Side-chain substitutions in a minibinder against an ECF sigma factor

The binder covers a largely helical surface of an ECF-subfamily RNA polymerase sigma-70 factor from Ectothiorhodospiraceae, where leucines and valines lie among several arginines.

Target sequence: MQSLRTRITAEIPHLRRYARALAGCPEEADDLVQGCLERALKNAQKWDPEKGLRSWLFRILHNNHVSRRRSVDRELSFRRHFREPDSVAAGQEVSTELDGVRAAMAELPEEHRNALLLVAVEGFTYEEASEVLSVPVGTLRSRLSRAREALRAKTNGATAETVERGAE

Starting minibinder, 64 residues: MSPRIEVALFLLMLEYVYFPDAADPESPEFKKAKRAFDRLYDIVEERGITDPEEVARRWRELLR

Modelled complex:
């Protein structure tokens, strides 16, 4: 019979992918994943099989990230700033559109970017993503709406002020 | 995996989901895209692909 440990191991690549997006550098991402696995194994009896293993693991990972960010003072935070690409591997026409979306993604508040990644890349339902982020579903929907609005405004070349401030 | 290629992978998935407004994670269309994305991510990481055009070409093939 397949153990919970084996099921958790199968999720490691997915956890690393999200952790890389949260942390911005491989070393911090690996620390987040390791902390997630340690906590998951320690608390395996608390896992509710009806909620799905994947959302439970992502919630642990995300909570550890939030906890680390709060414990790191702003003056001590070493901003492993996502650097803009130094050399352009700009291919063709597809790369030009993606450059605009890339710039818009970099400007999103972290909370909005994380909501978008969970739903649009990792495939969580709104309910699952709201559980991972520990926010009400309404807050999750608002973050997604604002993220999509910001991306559309940047990729269309229009500012949000030009488009959305036409009335009152 | 290089950060530039990882960002390109995320943007390809987001563009597929974002522009058609069809981001229902339970839909067959989303599940197809998700499988293609996960497979592409693994290929890119395993083989160390660094050419964004090759990534985009494989993406289109996997979505076919």
């Amino acid at each position: 019979m397949q153990s919970l440990r084996t099921r958790i191991t199968a999720e490691i690549p997915h956890l690393r992918r999200y952790a890389r997006a949260l942390a911005g550098c491989p070393e911090e991402a690996d620390d987040l994943v390791q902390g997630c696995l340690e906590r998951a194994l320690k608390n395996a009896q608390k896992w509710d099989p009806e909620k799905g293993l994947r959302s439970w693991l992502f919630r642990i990972l995300h909570n550890n990230h939030v906890s680390r960010r709060r414990s790191v003072d702003r003056e001590l935070s070493f901003r492993r700033h996502f650097r803009e690409p130094d050399s352009v591997a700009a291919g063709q026409e597809v790369s030009t559109e993606l450059d605009g979306v890339r710039a818009a993604m970099a400007e999103l508040p972290e909370e909005h970017r994380n909501a978008l990644l969970l739903v649009a890349v990792e495939g969580f339902t709104y309910e699952e993503a709201s559980e991972v982020l520990s926010v009400p579903v309404g807050t999750l929907r608002s973050r997604l709406s604002r993220a999509r609005e910001a991306l559309r405004a940047k990729t269309n070349g229009a500012t949000a002020e030009t488009v959305e401030r036409g009335a009152e | 995996m290089s950060p530039r290629i990882e960002v390109a992978l995320f943007l390809l998935m987001l563009e597929y989901v974002y522009f058609p407004d069809a981001a229902d994670p339970e839909s067959p269309e989303f599940k197809k895209a998700k499988r293609a994305f996960d497979r592409l991510y693994d290929i890119v990481e395993e083989r160390g692909i660094t050419d964004p055009e090759e990534v985009a070409r494989r993406w289109r093939e996997l979505l076919r």

Every structure and effect described here comes from a computational prediction, and none is measured. Each design is compared with the reference, the best variant up to that point, beginning with the starting sequence.

F37L is a large loss for predicted binding. In the reference, Phe37 on the binder's second helix rests against target Arg17 and Val121, whereas the leucine variant cannot be placed reliably on the target. The flat ring probably fits between these side chains in a way that a smaller, branched group cannot.

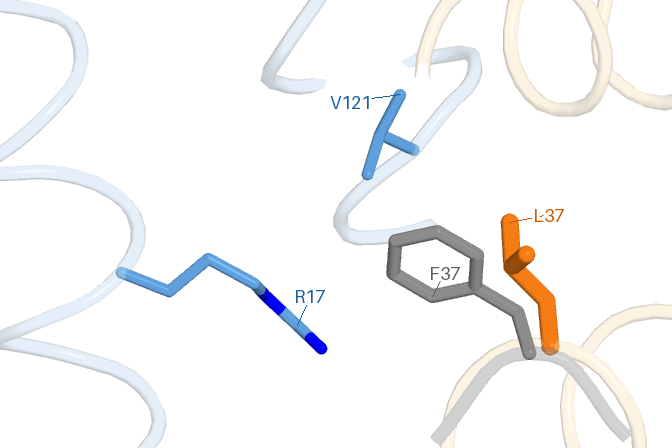
F37L laid onto the earlier design's pose, with the old side chain in gray, the new one in orange, and target Arg17 and Val121 in blue. Dashes in these pictures mark polar contacts in a single prediction; the text follows the consensus of the predictions, so the two can differ.

For K34M, computed binding to the target is much lower. Lys34, also on the second helix, lies against target Val121 and Glu122, close to the like charges of Arg17 and Arg54. Methionine should relieve that repulsion, yet no dependable complex emerges. The lysine's polar tip may contribute more near Glu122 than it costs near the arginines.

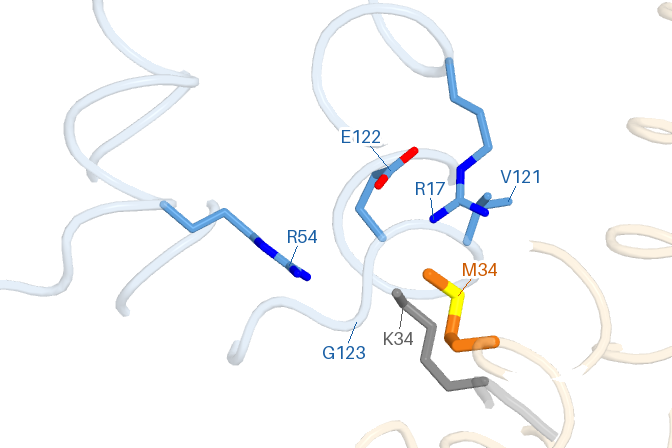
K34M with target Arg17, Arg54, Val121, Glu122 and Gly123.

The modelled interaction of the Y18L variant gains considerable strength over the reference. Tyr18, on the binder's first helix, contacts target Arg148, Leu151 and Arg152 and hydrogen-bonds to the Arg148 backbone. Leucine gives up the bond but keeps these neighbours, suggesting that a compact aliphatic group sits better between Leu151 and the hydrocarbon stems of the arginines.

The surrounding interface also shifts. Binder Val17, Ala23 and Phe30 now reach target Ala120, Arg148 and Val119, respectively, while binder Val7 leaves target Arg102 and binder Met13 and Leu14 leave target Val121. Y18L is carried forward.

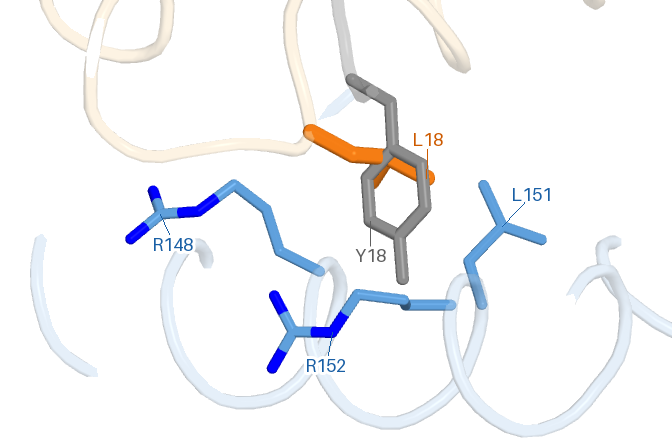
Y18L with target Arg148, Leu151 and Arg152.

F37W seems to hurt predicted binding severely. In the new reference, binder Phe37 leans on target Val121, but with tryptophan the binding mode becomes uncertain. Since leucine also fares poorly, the site appears to select for size and shape as well as hydrophobicity.

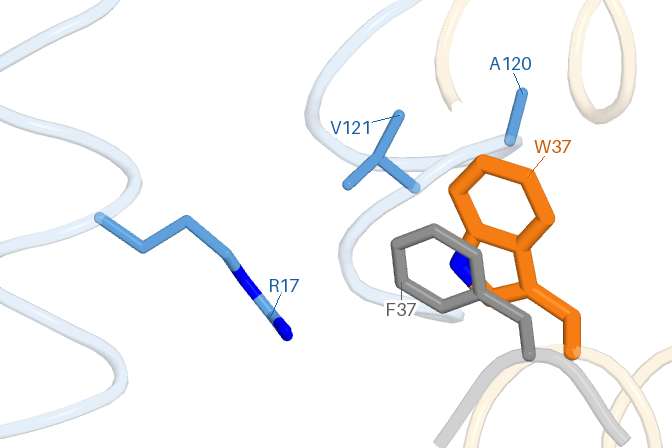
F37W laid onto the earlier design's pose, with target Arg17, Ala120 and Val121.

With F19H, the binder is expected to hold the target more tightly. Position 19 lies in the loop after the first helix, and neither residue makes a lasting target contact there. Binder Val17 loses its contact with target Ala120, but the contacts do not explain the gain. F19H joins Y18L in the reference.

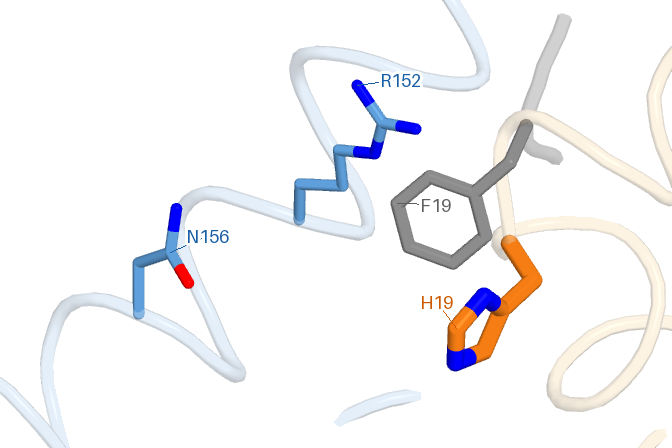
F19H with target Arg152 and Asn156.

P20Q is a heavy loss for modelled binding. Pro20, in the same binder loop, only grazes target Arg152, yet the glutamine variant has no well-defined position on the target. Proline restricts the backbone, so its value may lie in shaping the loop.

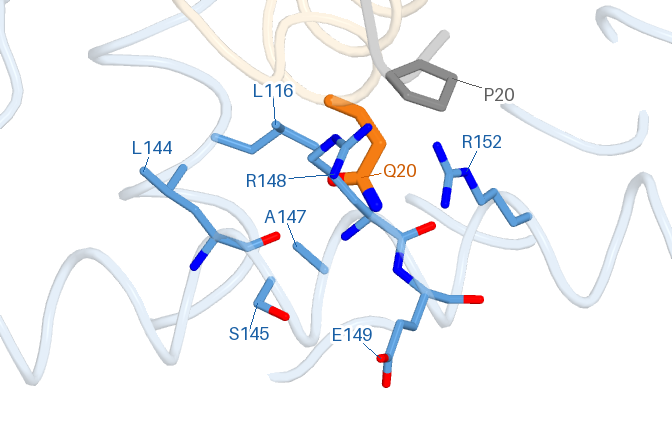
P20Q laid onto the earlier design's pose, with target residues including Leu116, Arg148 and Arg152.

For D24Y, predicted binding is lower. Aspartate and tyrosine at this binder loop position both make only marginal contact with target Tyr126. The added ring thus finds no substantial packing, and the contacts leave the decline unexplained.

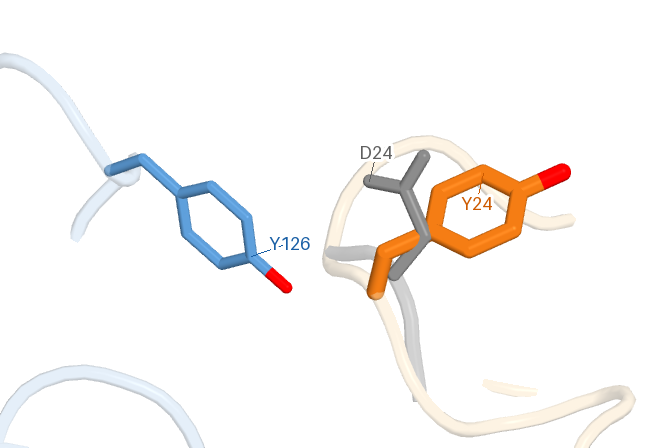
D24Y with target Tyr126.

The computed interaction of the K34F variant loses much of its strength against the reference. Binder Lys34 at this stage hydrogen-bonds to the backbone of target Val121 and lies along Glu122 and Gly123. With phenylalanine, no convincing arrangement is found. Neither this side chain nor methionine can donate a hydrogen bond or carry a charge, which points to a role for the lysine's amino group.

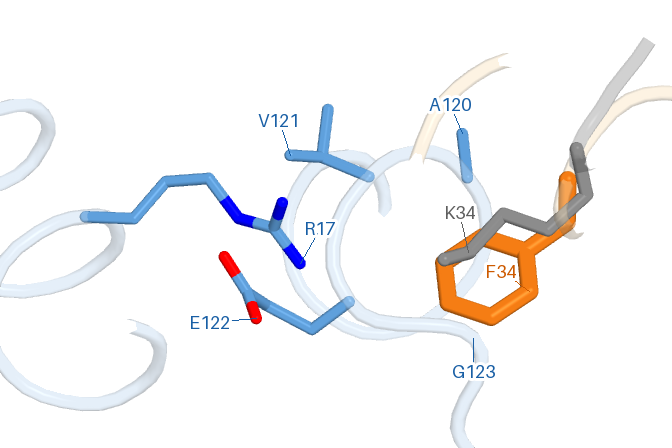
K34F with target Arg17 and Ala120 through Gly123.

F37R appears to damage predicted binding badly. Binder Phe37 offers target Val121 a nonpolar face, and the arginine variant cannot be positioned with confidence. A flexible cation is probably a poor substitute for the ring, particularly near target Arg17.

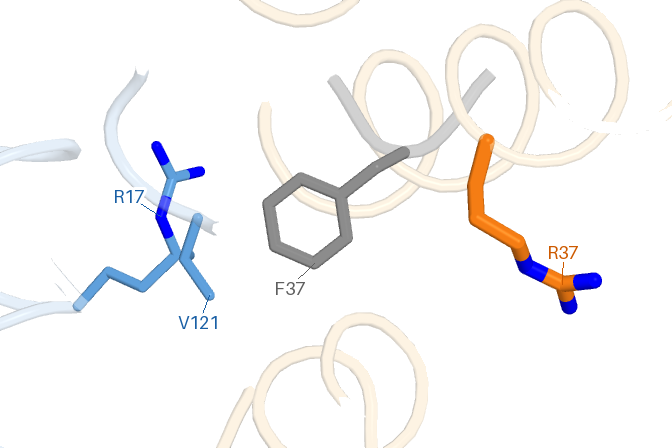
F37R with target Arg17 and Val121.

With E6Q, the binder is predicted to hold the target far more loosely. Glu6, on the first helix, forms a salt bridge with target Arg20. Glutamine still touches that arginine but cannot pair with its charge, and binder Tyr41 loses its hydrogen bond to the same residue. New contacts from binder Phe10 to target Ala21 and from binder Leu14 to target Val121 apparently do not compensate.

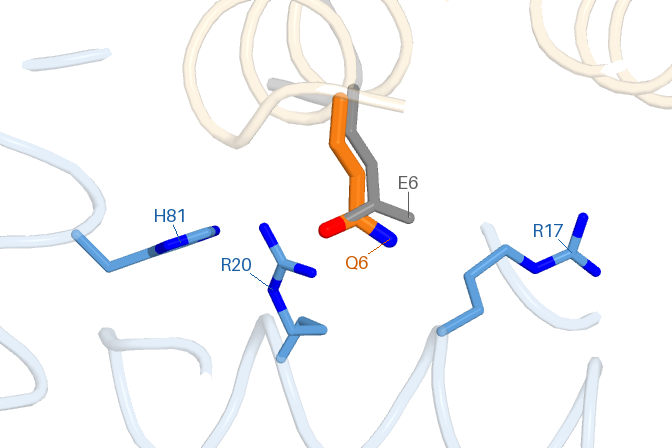
E6Q with target Arg17, Arg20 and His81.

E26W is a major loss for computed binding. Glu26, in the binder loop, only brushes target Thr125, and the tryptophan variant yields no trustworthy complex. So faint a contact does not account for so large an effect.

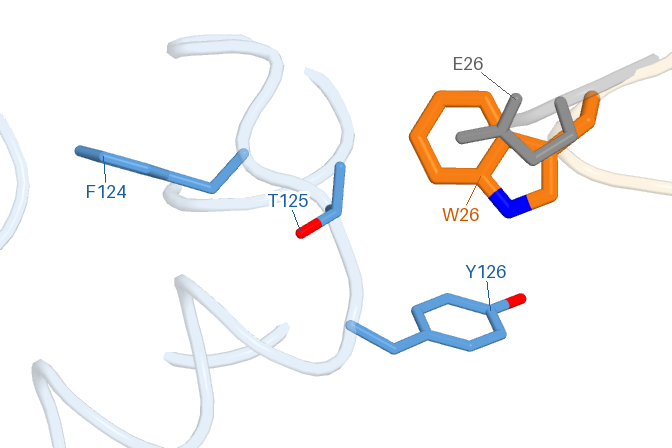
E26W laid onto the earlier design's pose, with target Phe124, Thr125 and Tyr126.

For E6D, expected binding is far lower. Aspartate keeps the charge of binder Glu6 but is one methylene shorter, and the salt bridge gives way to glancing contact with target Arg20 and His81. Elsewhere, binder Leu14 and Lys34 gain packing against target Val101 and Val121, respectively. Taken with E6Q, this suggests that position 6 needs both charge and reach.

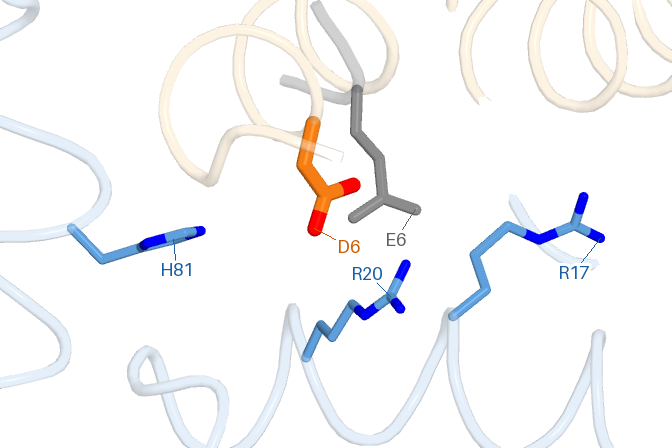
E6D with target Arg17, Arg20 and His81.

The modelled interaction of the P25E variant weakens sharply against the reference. Pro25, in the binder loop, nestles against target Val119 and Tyr126, while glutamate leaves the binder's placement unresolved. The substitution probably removes a snug nonpolar contact along with a restraint on the loop.

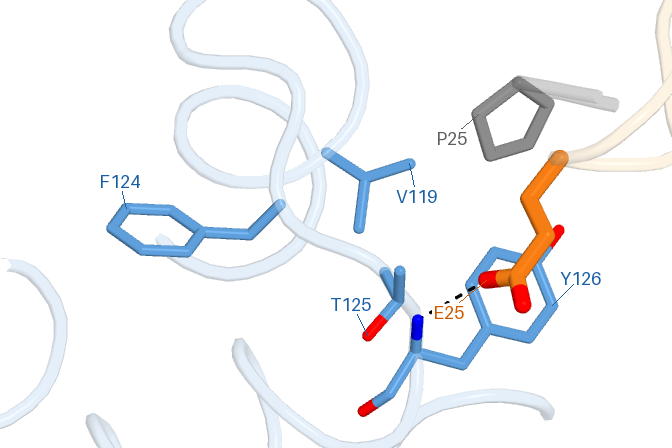
P25E with target Val119, Phe124, Thr125 and Tyr126.

E53Y seems not to matter for predicted binding. Glu53, on the binder's third helix, skims target Glu93 and Val94, and tyrosine skims only Val94. Both appear peripheral in this setting, and the substitution is not retained.

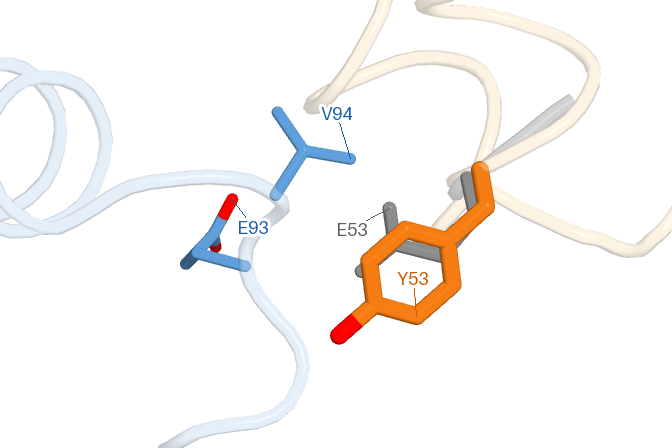
E53Y with target Glu93 and Val94.

With P25W, the binder is computed to bind much more loosely. Tryptophan keeps the proline's contacts with target Val119 and Tyr126, extends to Ala120 and Arg148, and hydrogen-bonds to Tyr126. The backbone of binder Val17 also gains a hydrogen bond to target Arg148, and binder Lys34 settles against target Val121. These added contacts do not explain the loss. As with P25E, the missing feature may be proline's compact, rigid ring.

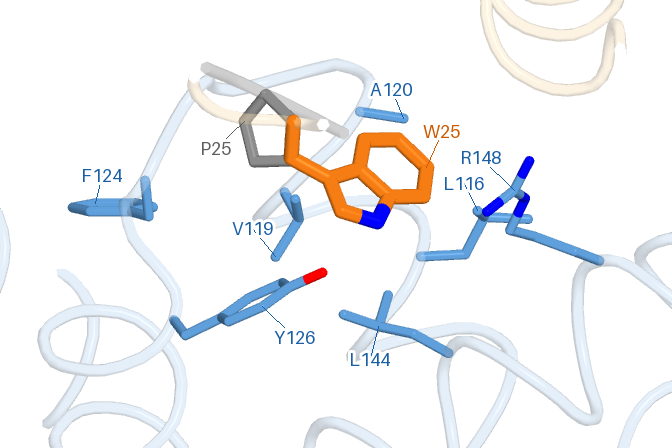
P25W with target residues including Val119, Ala120, Tyr126 and Arg148.

A8I is a gain for predicted binding. Ala8, on the binder's first helix, has no persistent target contact, and isoleucine just reaches target Leu98 and Arg102. The clearer change is on the binder's third helix, where Glu53 and Ala56 now rest on target Val94 and Glu53 hydrogen-bonds to its backbone. The larger side chain may therefore act indirectly, by helping to seat that helix. A8I is retained.

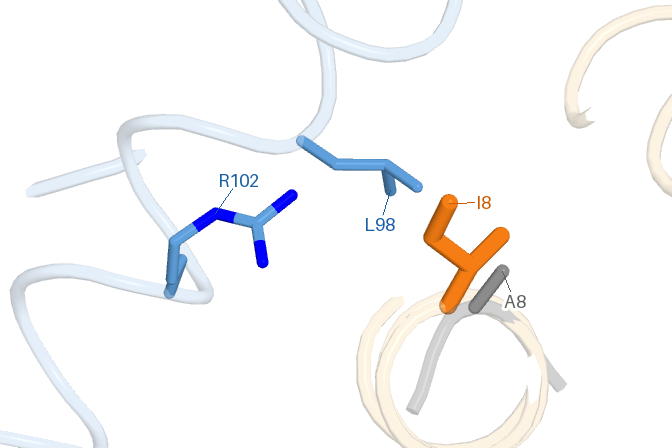
A8I with target Leu98 and Arg102.

The best design overall is A8I+Y18L+F19H, whose interface is modelled with confidence and whose predicted binding is far better than that of the start.

Its sequence: MSPRIEVILFLLMLEYVLHPDAADPESPEFKKAKRAFDRLYDIVEERGITDPEEVARRWRELLR

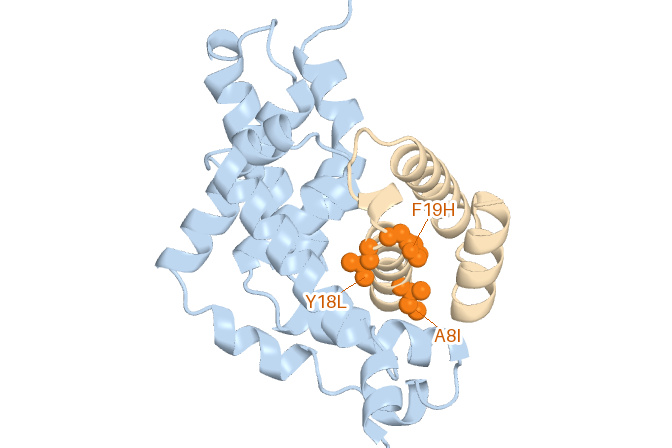
The whole final complex, with the target in pale blue, the binder in pale orange and the side chains of A8I+Y18L+F19H as orange spheres.

The predictions favor a binder with a nonpolar face on its first helix. Binder Phe10 meets target Arg17 and Val121, while binder Leu11, Leu12 and Leu14 together cover target Leu98, Val101, Met105 and Leu116, although these positions are not varied here. On the same helix, leucine is preferred to tyrosine at position 18, beside target Leu151, and isoleucine to alanine at position 8. The second helix calls for phenylalanine at position 37, against target Val121. The favored polar anchors are a glutamate at position 6, long enough to pair with target Arg20, and a lysine at position 34 that can bond to the target backbone.

In the binder loop, the predictions favor histidine at position 19, prolines at 20 and 25, and the existing acidic residues at 24 and 26. They argue against large aromatics at positions 24 to 26, a nonpolar residue at 34, a resized or charged side chain at 37, and a shorter or neutral one at 6, even where the substitution brings additional contacts.